The target is a GIY-YIG domain-containing protein from Bacillales.

Target sequence: MMDFLETGLRKIKFKVEDVFVCPDLYHGCDIVDFSKLKWKEVKFLSEPGVLHTDMDKLPRKGGIYIFCAKHHLLPSLSGQIMYIGRAHFSRQQNLKKRCREYLTENKRPKVIKMREFWGENLHIYYTELENNDVIDEVEKRLIESIHPPFCSEIKDVTLRKSKKAFG

Starting minibinder: GRRRRRRFSKKELKKLRKQFRKKVKKILKKYGSDKEKANEVLEVKDKFIKKVLKKSGFKLSKEALHQLYQILNDIMRKFIDKLFDR

Here is the predicted structure of the unmutated complex.
């Protein structure tokens, strides 16, 4: 495809990281600086039903993960954010264990279809966080700010604050 | 230089929602597999964002761009609900 259709768009590079750093993510949250979160990337599947070897690189730490699909034909934008989740840090859970569990997810139809349709094109962006309460707040803010299309429930913190202005 | 748009107004967001929802509804009604329809909505979302950026003269702030991304994702989520959870 000729690149001339996107010539003007080169002046504004839209990346996944640009979506993560937005004013709504800072609204009412002073326990974490979202602009300082460091995101790393791994591929999810090498082929249907098979985890990509990148998945071995995931840390045994708590944190947030984001499933992004990438378009084979239109890579000029960073991947499309499809799903956001979290892994608490405990003896039984961490980023590595939780993200690998998505291979065998069998209860959430959207997640199953996301994996079935795009698993080989899904990338997982993740960031490590030490405190489980911070992890919960970051996940909540990201979901409410981004409205990932494959997440089931979305709470809008901004709308709740607007309701308090009943005057 | 001209100042970047910090935010879209509620009225502007309603117009953008209506425009994108119309495109998504057409895709839902097409013949084809659910995968083909889902791929098309993803492509239309990318193109819609690019069109809005171009019309703005590429002067959207990260905040305005995020507002746009959020409303398109909300419509896409409802589309995905209809496509996969029905």
């Amino acid at each position: 495809m000729m690149d001339f259709l996107e010539t003007g768009l080169r002046k504004i590079k839209f990346k996944v990281e640009d979506v993560f750093v937005c004013p709504d993510l800072y609204h009412g949250c002073d326990i974490v600086d979202f602009s300082k979160l460091k995101w790393k990337e791994v591929k999810f599947l090498s082929e249907p039903g098979v985890l990509h070897t990148d998945m071995d690189k995931l840390p045994r730490k708590g944190g947030i993960y984001i499933f992004c699909a990438k378009h084979h034909l239109l890579p000029s934008l960073s991947g499309q954010i499809m799903y956001i989740g979290r892994a608490h840090f405990s003896r039984q859970q961490n980023l590595k264990k939780r993200c690998r569990e998505y291979l065998t997810e069998n209860k959430r139809p959207k997640v199953i279809k996301m994996r079935e349709f795009w698993g080989e094109n899904l990338h997982i962006y993740y960031t490590e966080l030490e405190n489980n309460d911070v992890i919960d707040e970051v996940e909540k803010r990201l979901i409410e700010s981004i409205h990932p299309p494959f997440c089931s429930e979305i709470k809008d913190v901004t709308l709740r604050k607007s309701k308090k202005a009943f005057g | 230089g001209r100042r970047r748009r910090r935010r879209f107004s509620k009225k502007e967001l309603k117009k953008l929602r209506k425009q994108f929802r119309k495109k998504v509804k057409k895709i839902l009604k097409k013949y084809g597999s659910d995968k083909e329809k889902a791929n098309e909505v993803l492509e239309v979302k990318d193109k819609f964002i690019k069109k809005v950026l171009k019309k703005s003269g590429f002067k959207l702030s990260k905040e305005a761009l995020h507002q746009l991304y959020q409303i398109l994702n909300d419509i896409m989520r409802k589309f995905i609900d209809k496509l996969f959870d029905r």

Nothing here is measured in a lab: every structure and every outcome is a computer prediction.

The first trial puts valine in place of the binder's Glu63, which rests against the target's Pro23 from the third helix. The variant's predicted affinity stays about level with the starting sequence, our working design. Valine touches the target's Asp24 instead, so neither the glutamate's charge nor its proline contact seems essential.

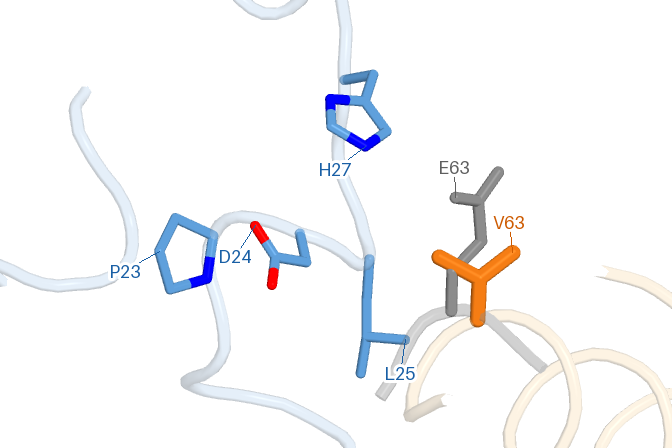
Valine in place of Glu63 near the target's Pro23 and Asp24, with the old side chain gray, the new one orange and target residues blue. Throughout, dashed lines are the polar contacts of just the one model drawn; the text goes by what most predictions agree on, which may be fewer bonds.

Next comes proline in place of Asp46, a second-helix residue that only grazes the target's Leu77 and Gln80. Proline versus the working design: predicted to be far weaker. No reliable binding arrangement emerges. Proline cannot donate a backbone hydrogen bond, so it probably disrupts the helix itself.

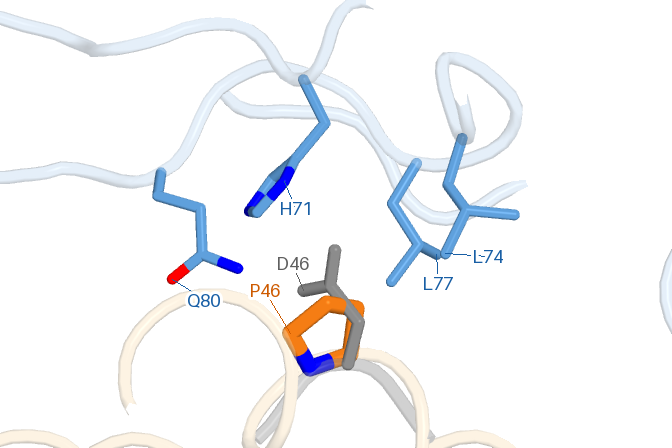
Proline in place of Asp46, overlaid on the earlier pose, near the target's Leu77 and Gln80.

On the same helix, we try tyrosine in place of Ala38, which sits against the target's Trp118. Checked in silico, this looks like a large downgrade. The ring reaches the target's Met82 and Phe150 as well, but the binder moves and its Tyr69 leaves the target's Val19. There is probably too little room for such a bulky group.

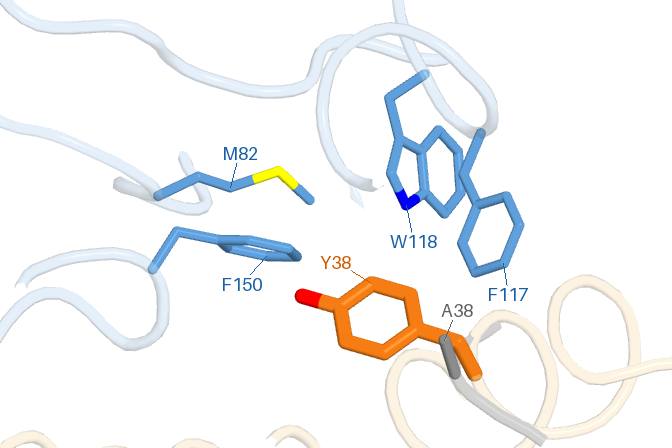
Tyrosine in place of Ala38, with the target's Met82, Trp118 and Phe150.

Back on the third helix, asparagine goes in place of Arg77, which lies against the target's Pro149. This variant's predicted affinity sinks below the working design's. Asparagine hydrogen-bonds to the target's Lys110 and to the backbone of Pro148, Pro149 and Cys151, yet the binder repositions and its Phe84 loses the target's Phe150. The new bonds may not repay that disturbed packing.

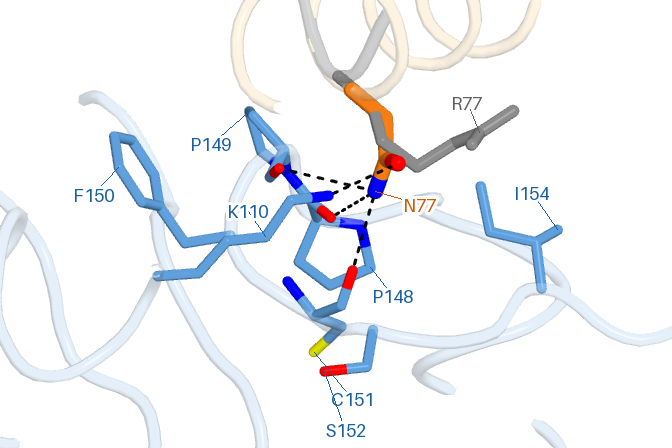
Asparagine in place of Arg77, with the target's Lys110 and Pro148 through Cys151.

One turn along, we put leucine in place of Ile80, which touches the target's Lys110 and Phe150. Leucine versus the working design: equivalent, as modelled. It keeps Phe150 and trades Lys110 for Pro149, suggesting that this greasy patch accepts either shape.

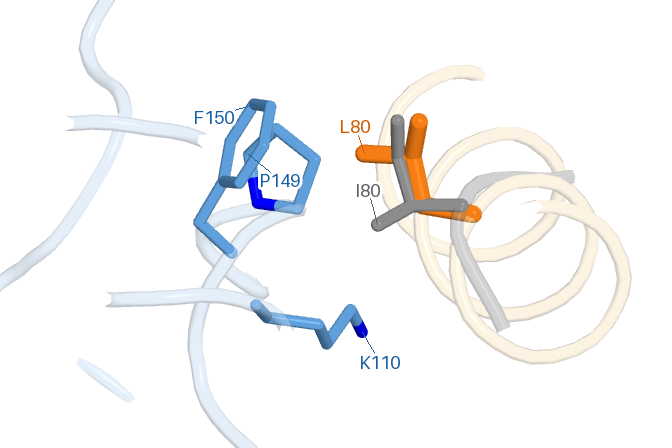
Leucine in place of Ile80, with the target's Lys110, Pro149 and Phe150.

Now take aspartate in place of Lys35. This second-helix lysine leans on the target's Phe117 and hydrogen-bonds to its backbone. In the computation, the change looks like a major downgrade. Aspartate still touches Phe117, but the hydrogen bond goes, as does the binder's Phe84 contact with that ring. A short, negative side chain probably cannot replace a long hydrogen-bond donor here.

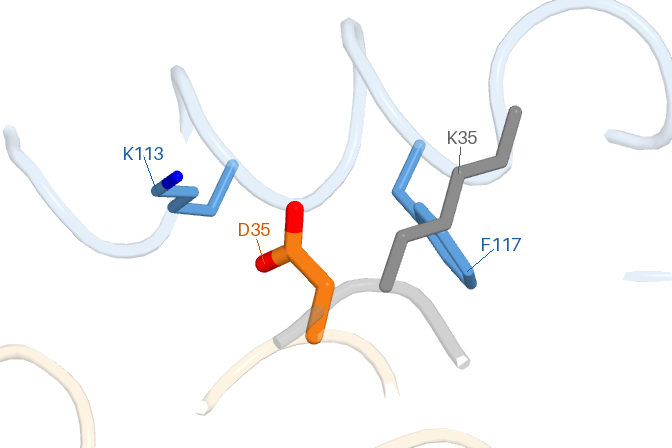
Aspartate in place of Lys35, with the target's Lys113 and Phe117.

The next trial has arginine in place of Gln70, on the third helix. The glutamine hydrogen-bonds to the backbone of the target's Glu144 and Ser145 and lies against Ser145 and His147. The variant's predicted affinity rises above the working design's, and we carry Arg70 forward. Arginine keeps the packing and the Glu144 bond, though both it and the binder's His66 give up a bond to Ser145. The contacts don't explain the gain, but a positive charge may suit the end of this target helix, where backbone carbonyls are exposed.

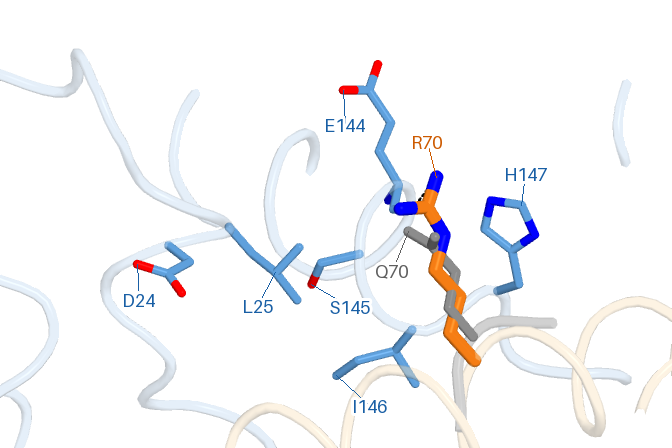
Arginine in place of Gln70, with the target's Glu144, Ser145 and His147.

A turn back, we try alanine in place of His66. The histidine nestles among the target's Val19, Cys22, Leu25 and Ser145, hydrogen-bonding to the backbone of Val19 and Ser145. Alanine versus the working design: weaker, by prediction. It reaches only Leu25 and probably leaves this hollow underfilled.

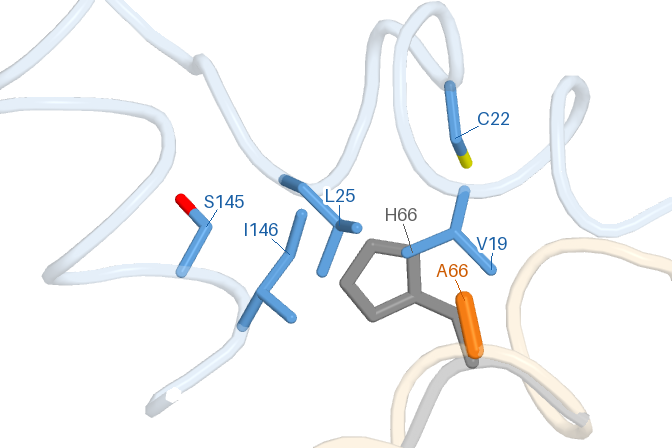
Alanine in place of His66, with the target's Val19, Cys22, Leu25 and Ser145.

In the loop between the second and third helices, tryptophan goes in place of Phe58, which brushes the target's Ile12. Checked computationally, it looks like a wash. The larger ring finds no lasting partner on the target, so this position seems to contribute little.

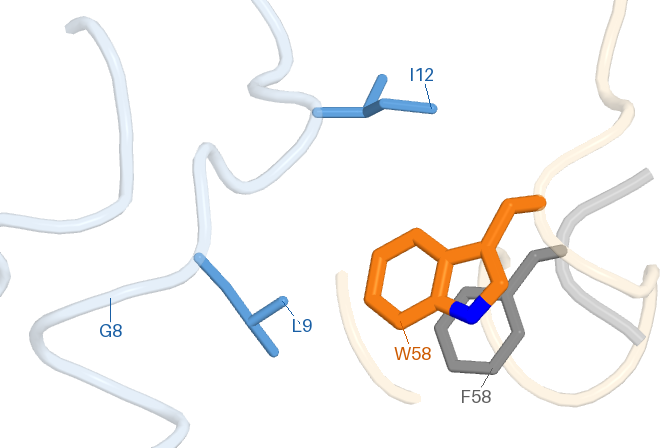
Tryptophan in place of Phe58, near the target's Gly8, Leu9 and Ile12.

Then comes phenylalanine in place of Tyr69, a third-helix residue that touches the target's Ile81 and hydrogen-bonds to its backbone. The variant's predicted affinity stays close to the working design's. Without the hydroxyl, the ring settles against the target's Phe14, Val19 and Leu77. That hydrophobic contact plausibly offsets the lost bond.

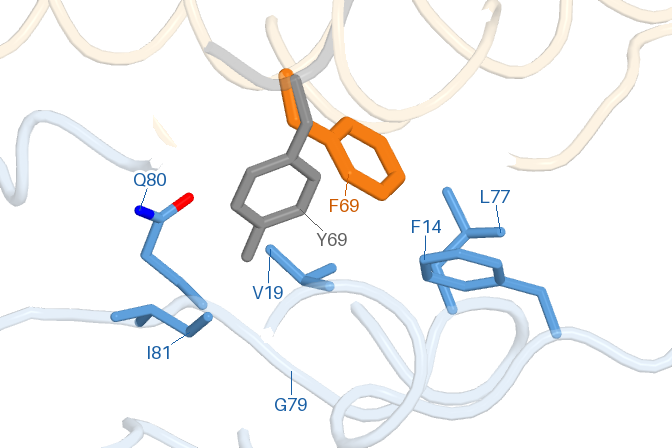
Phenylalanine in place of Tyr69, with the target's Phe14, Val19, Leu77 and Ile81.

We return to the hollow around the target's Val19, Cys22, Leu25 and Ser145, with valine in place of His66. Valine versus the working design: predicted to be equivalent. It makes no hydrogen bonds but contacts the target's Phe14, Val19 and Cys22. Enough nonpolar bulk can apparently stand in for the histidine.

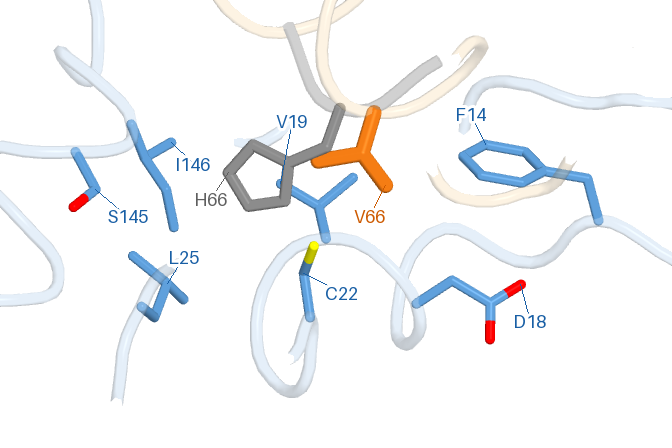
Valine in place of His66, with the target's Phe14, Val19 and Cys22.

Another trial puts glutamine in place of His66, among those same neighbors. In silico, this looks like an even trade. Glutamine bonds to the backbone of the target's Val19 and touches Cys22 and Leu25. Histidine, valine and glutamine all reach Val19 and Cys22, whereas alanine does not, so filling the space seems to matter more than polarity.

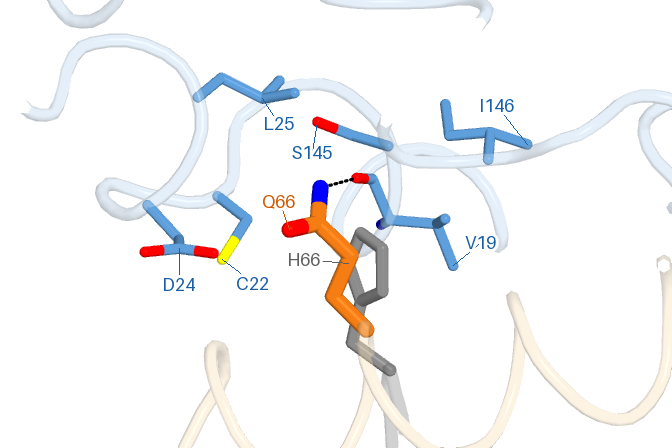
Glutamine in place of His66, with the target's Val19, Cys22 and Leu25.

On the second helix, we put phenylalanine in place of Lys45, which touches and hydrogen-bonds to the target's Gln80. This variant's computed affinity climbs above the working design's, so Phe45 joins Arg70. The ring lies against Gln80 and the binder resettles. Its Leu42 trades the target's Met82 for Ala69 and Asn121, and the backbone of its Ala38 takes over from Asn39 in bonding to the target's Trp118. The benefit may come from this new seating as much as from the ring itself.

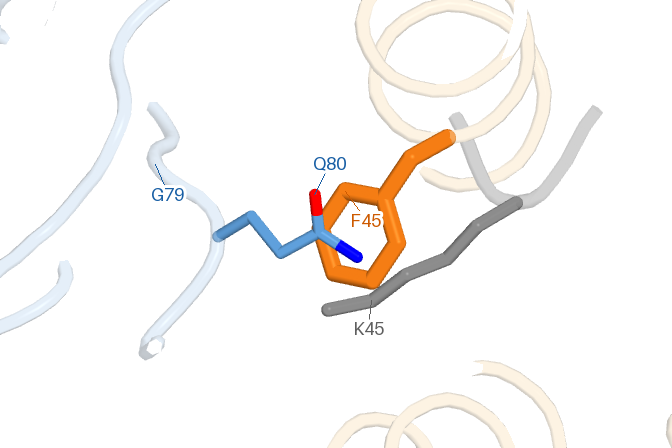
Phenylalanine in place of Lys45, with the target's Gly79 and Gln80.

Next is lysine in place of Asn73. From the third helix, this asparagine hydrogen-bonds to the backbone of the target's Ile146 and touches His147 and Pro149. Lysine versus the working design: much weaker, as predicted. The model cannot place the binder with any certainty. A long, charged side chain probably fits poorly where a compact amide meets the target's backbone.

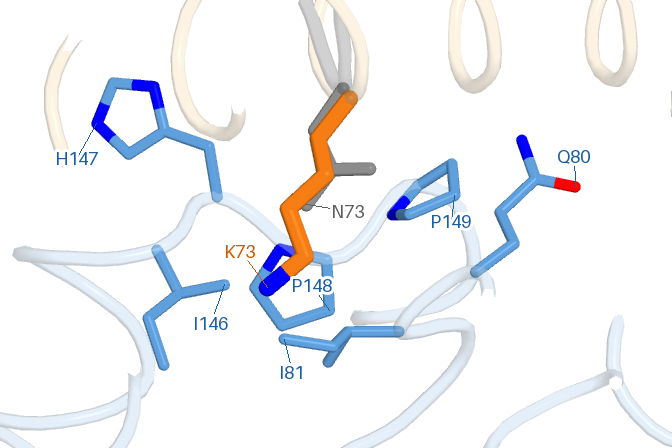
Lysine in place of Asn73, overlaid on the earlier pose, near the target's Ile146, His147 and Pro149.

Now we try asparagine in place of Leu42, which contacts the target's Ala69, Trp118 and Asn121 from the second helix. Checked by computation, it looks like a wash. Asparagine touches the target's His71 and Trp118 and hydrogen-bonds to Gln80 and Trp118. These polar contacts seem to compensate for the leucine's packing.

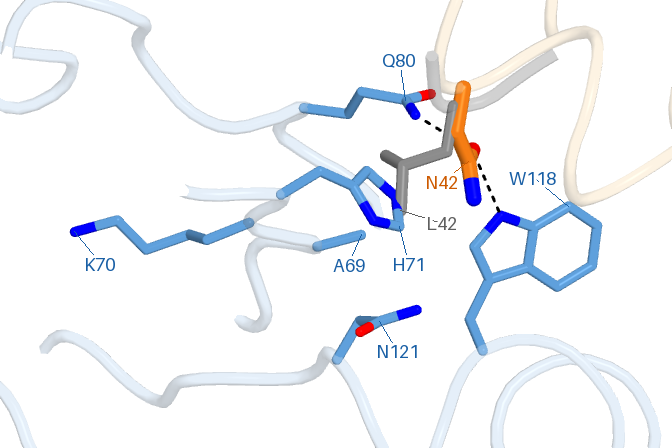
Asparagine in place of Leu42, with the target's His71, Gln80 and Trp118.

Further along that helix, leucine goes in place of Ile49, which has no consistent contact with the target. The variant's predicted affinity stays roughly level with the working design's. Leucine just skims the target's Ser78, so a similar side chain at the margin probably changes little.

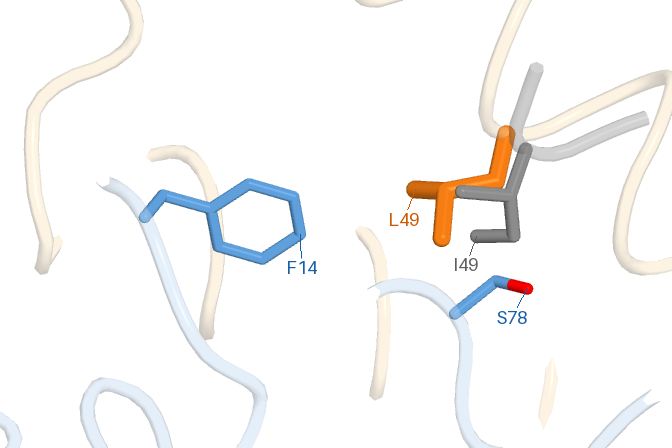
Leucine in place of Ile49, near the target's Phe14 and Ser78.

Another turn on, we have isoleucine in place of Leu53, which rests on the target's Phe14. Isoleucine versus the working design: equivalent, by the model. It touches the target's Ile12 instead, apparently exchanging one hydrophobic partner for another in the same loop.

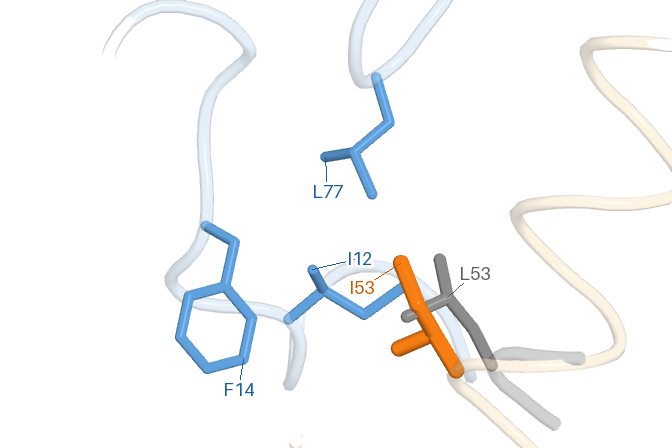
Isoleucine in place of Leu53, with the target's Ile12 and Phe14.

We then put isoleucine in place of Asn73, the residue that bonds to the backbone of the target's Ile146 beside His147 and Pro149. Checked in silico, this looks like a steep downgrade. The binder is displaced, isoleucine ends up against the target's Gln80, and even the binder's distant Lys35 loses its bond to the target's Phe117. Together with the lysine result, this suggests that asparagine's size and hydrogen bond help hold the binder in register.

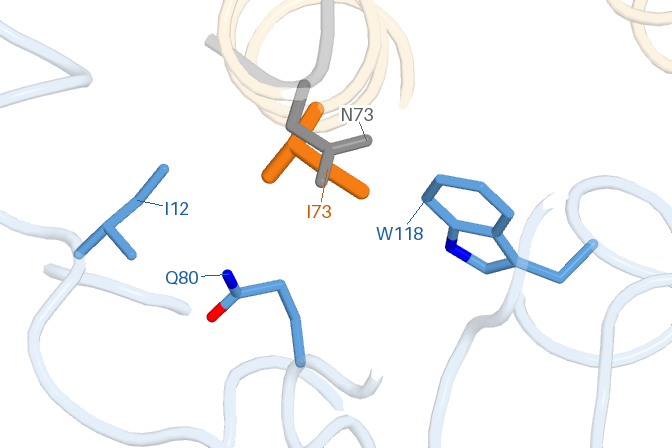
Isoleucine in place of Asn73, with the old binder overlaid on the new pose and the target's Ile12, Gln80 and Trp118 drawn.

The best design overall carries phenylalanine in place of Lys45 and arginine in place of Gln70. It is predicted to bind better than the start, with a confidently modelled interface.

Final sequence: GRRRRRRFSKKELKKLRKQFRKKVKKILKKYGSDKEKANEVLEVFDKFIKKVLKKSGFKLSKEALHQLYRILNDIMRKFIDKLFDR

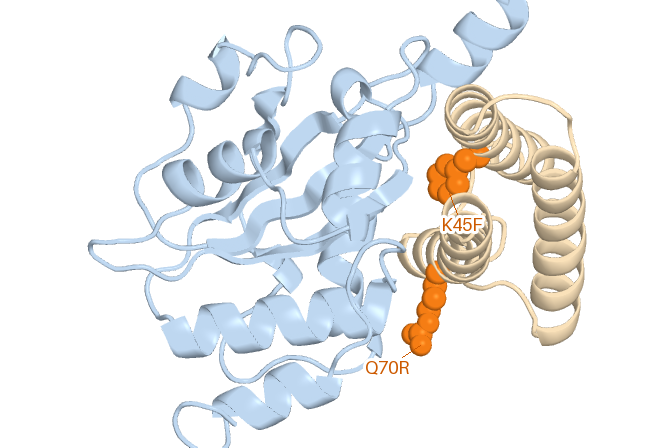
The whole final complex, with the target pale blue, the binder pale orange and the changed side chains as orange spheres.

So what does this target want? The predictions favor two binder helices sharing the interface. On the second helix, they favor a long donor like Lys35 reaching the backbone of the target's Phe117, a small residue like Ala38 against its Trp118, and Phe45 against its Gln80.

On the third helix, they favor Asn73 bonded to the backbone of the target's Ile146, Arg70 beside its His147, and Arg77 over its Pro149. Binder position 66 needs enough side chain to reach the target's Val19 and Cys22. Either aromatic tried serves at 69, and either leucine or isoleucine at 80. The binder's Phe84 also covers the target's Phe117, Trp118 and Phe150, though no trial tests it directly. Binder positions 42, 49, 53, 58 and 63 tolerate the changes tried.

The predictions argue against an acid at binder position 35, a bulky ring at 38, proline at 46, alanine at 66, lysine or isoleucine at 73, and asparagine at 77. They also caution against chasing extra contacts at the cost of how the two helices sit on the target.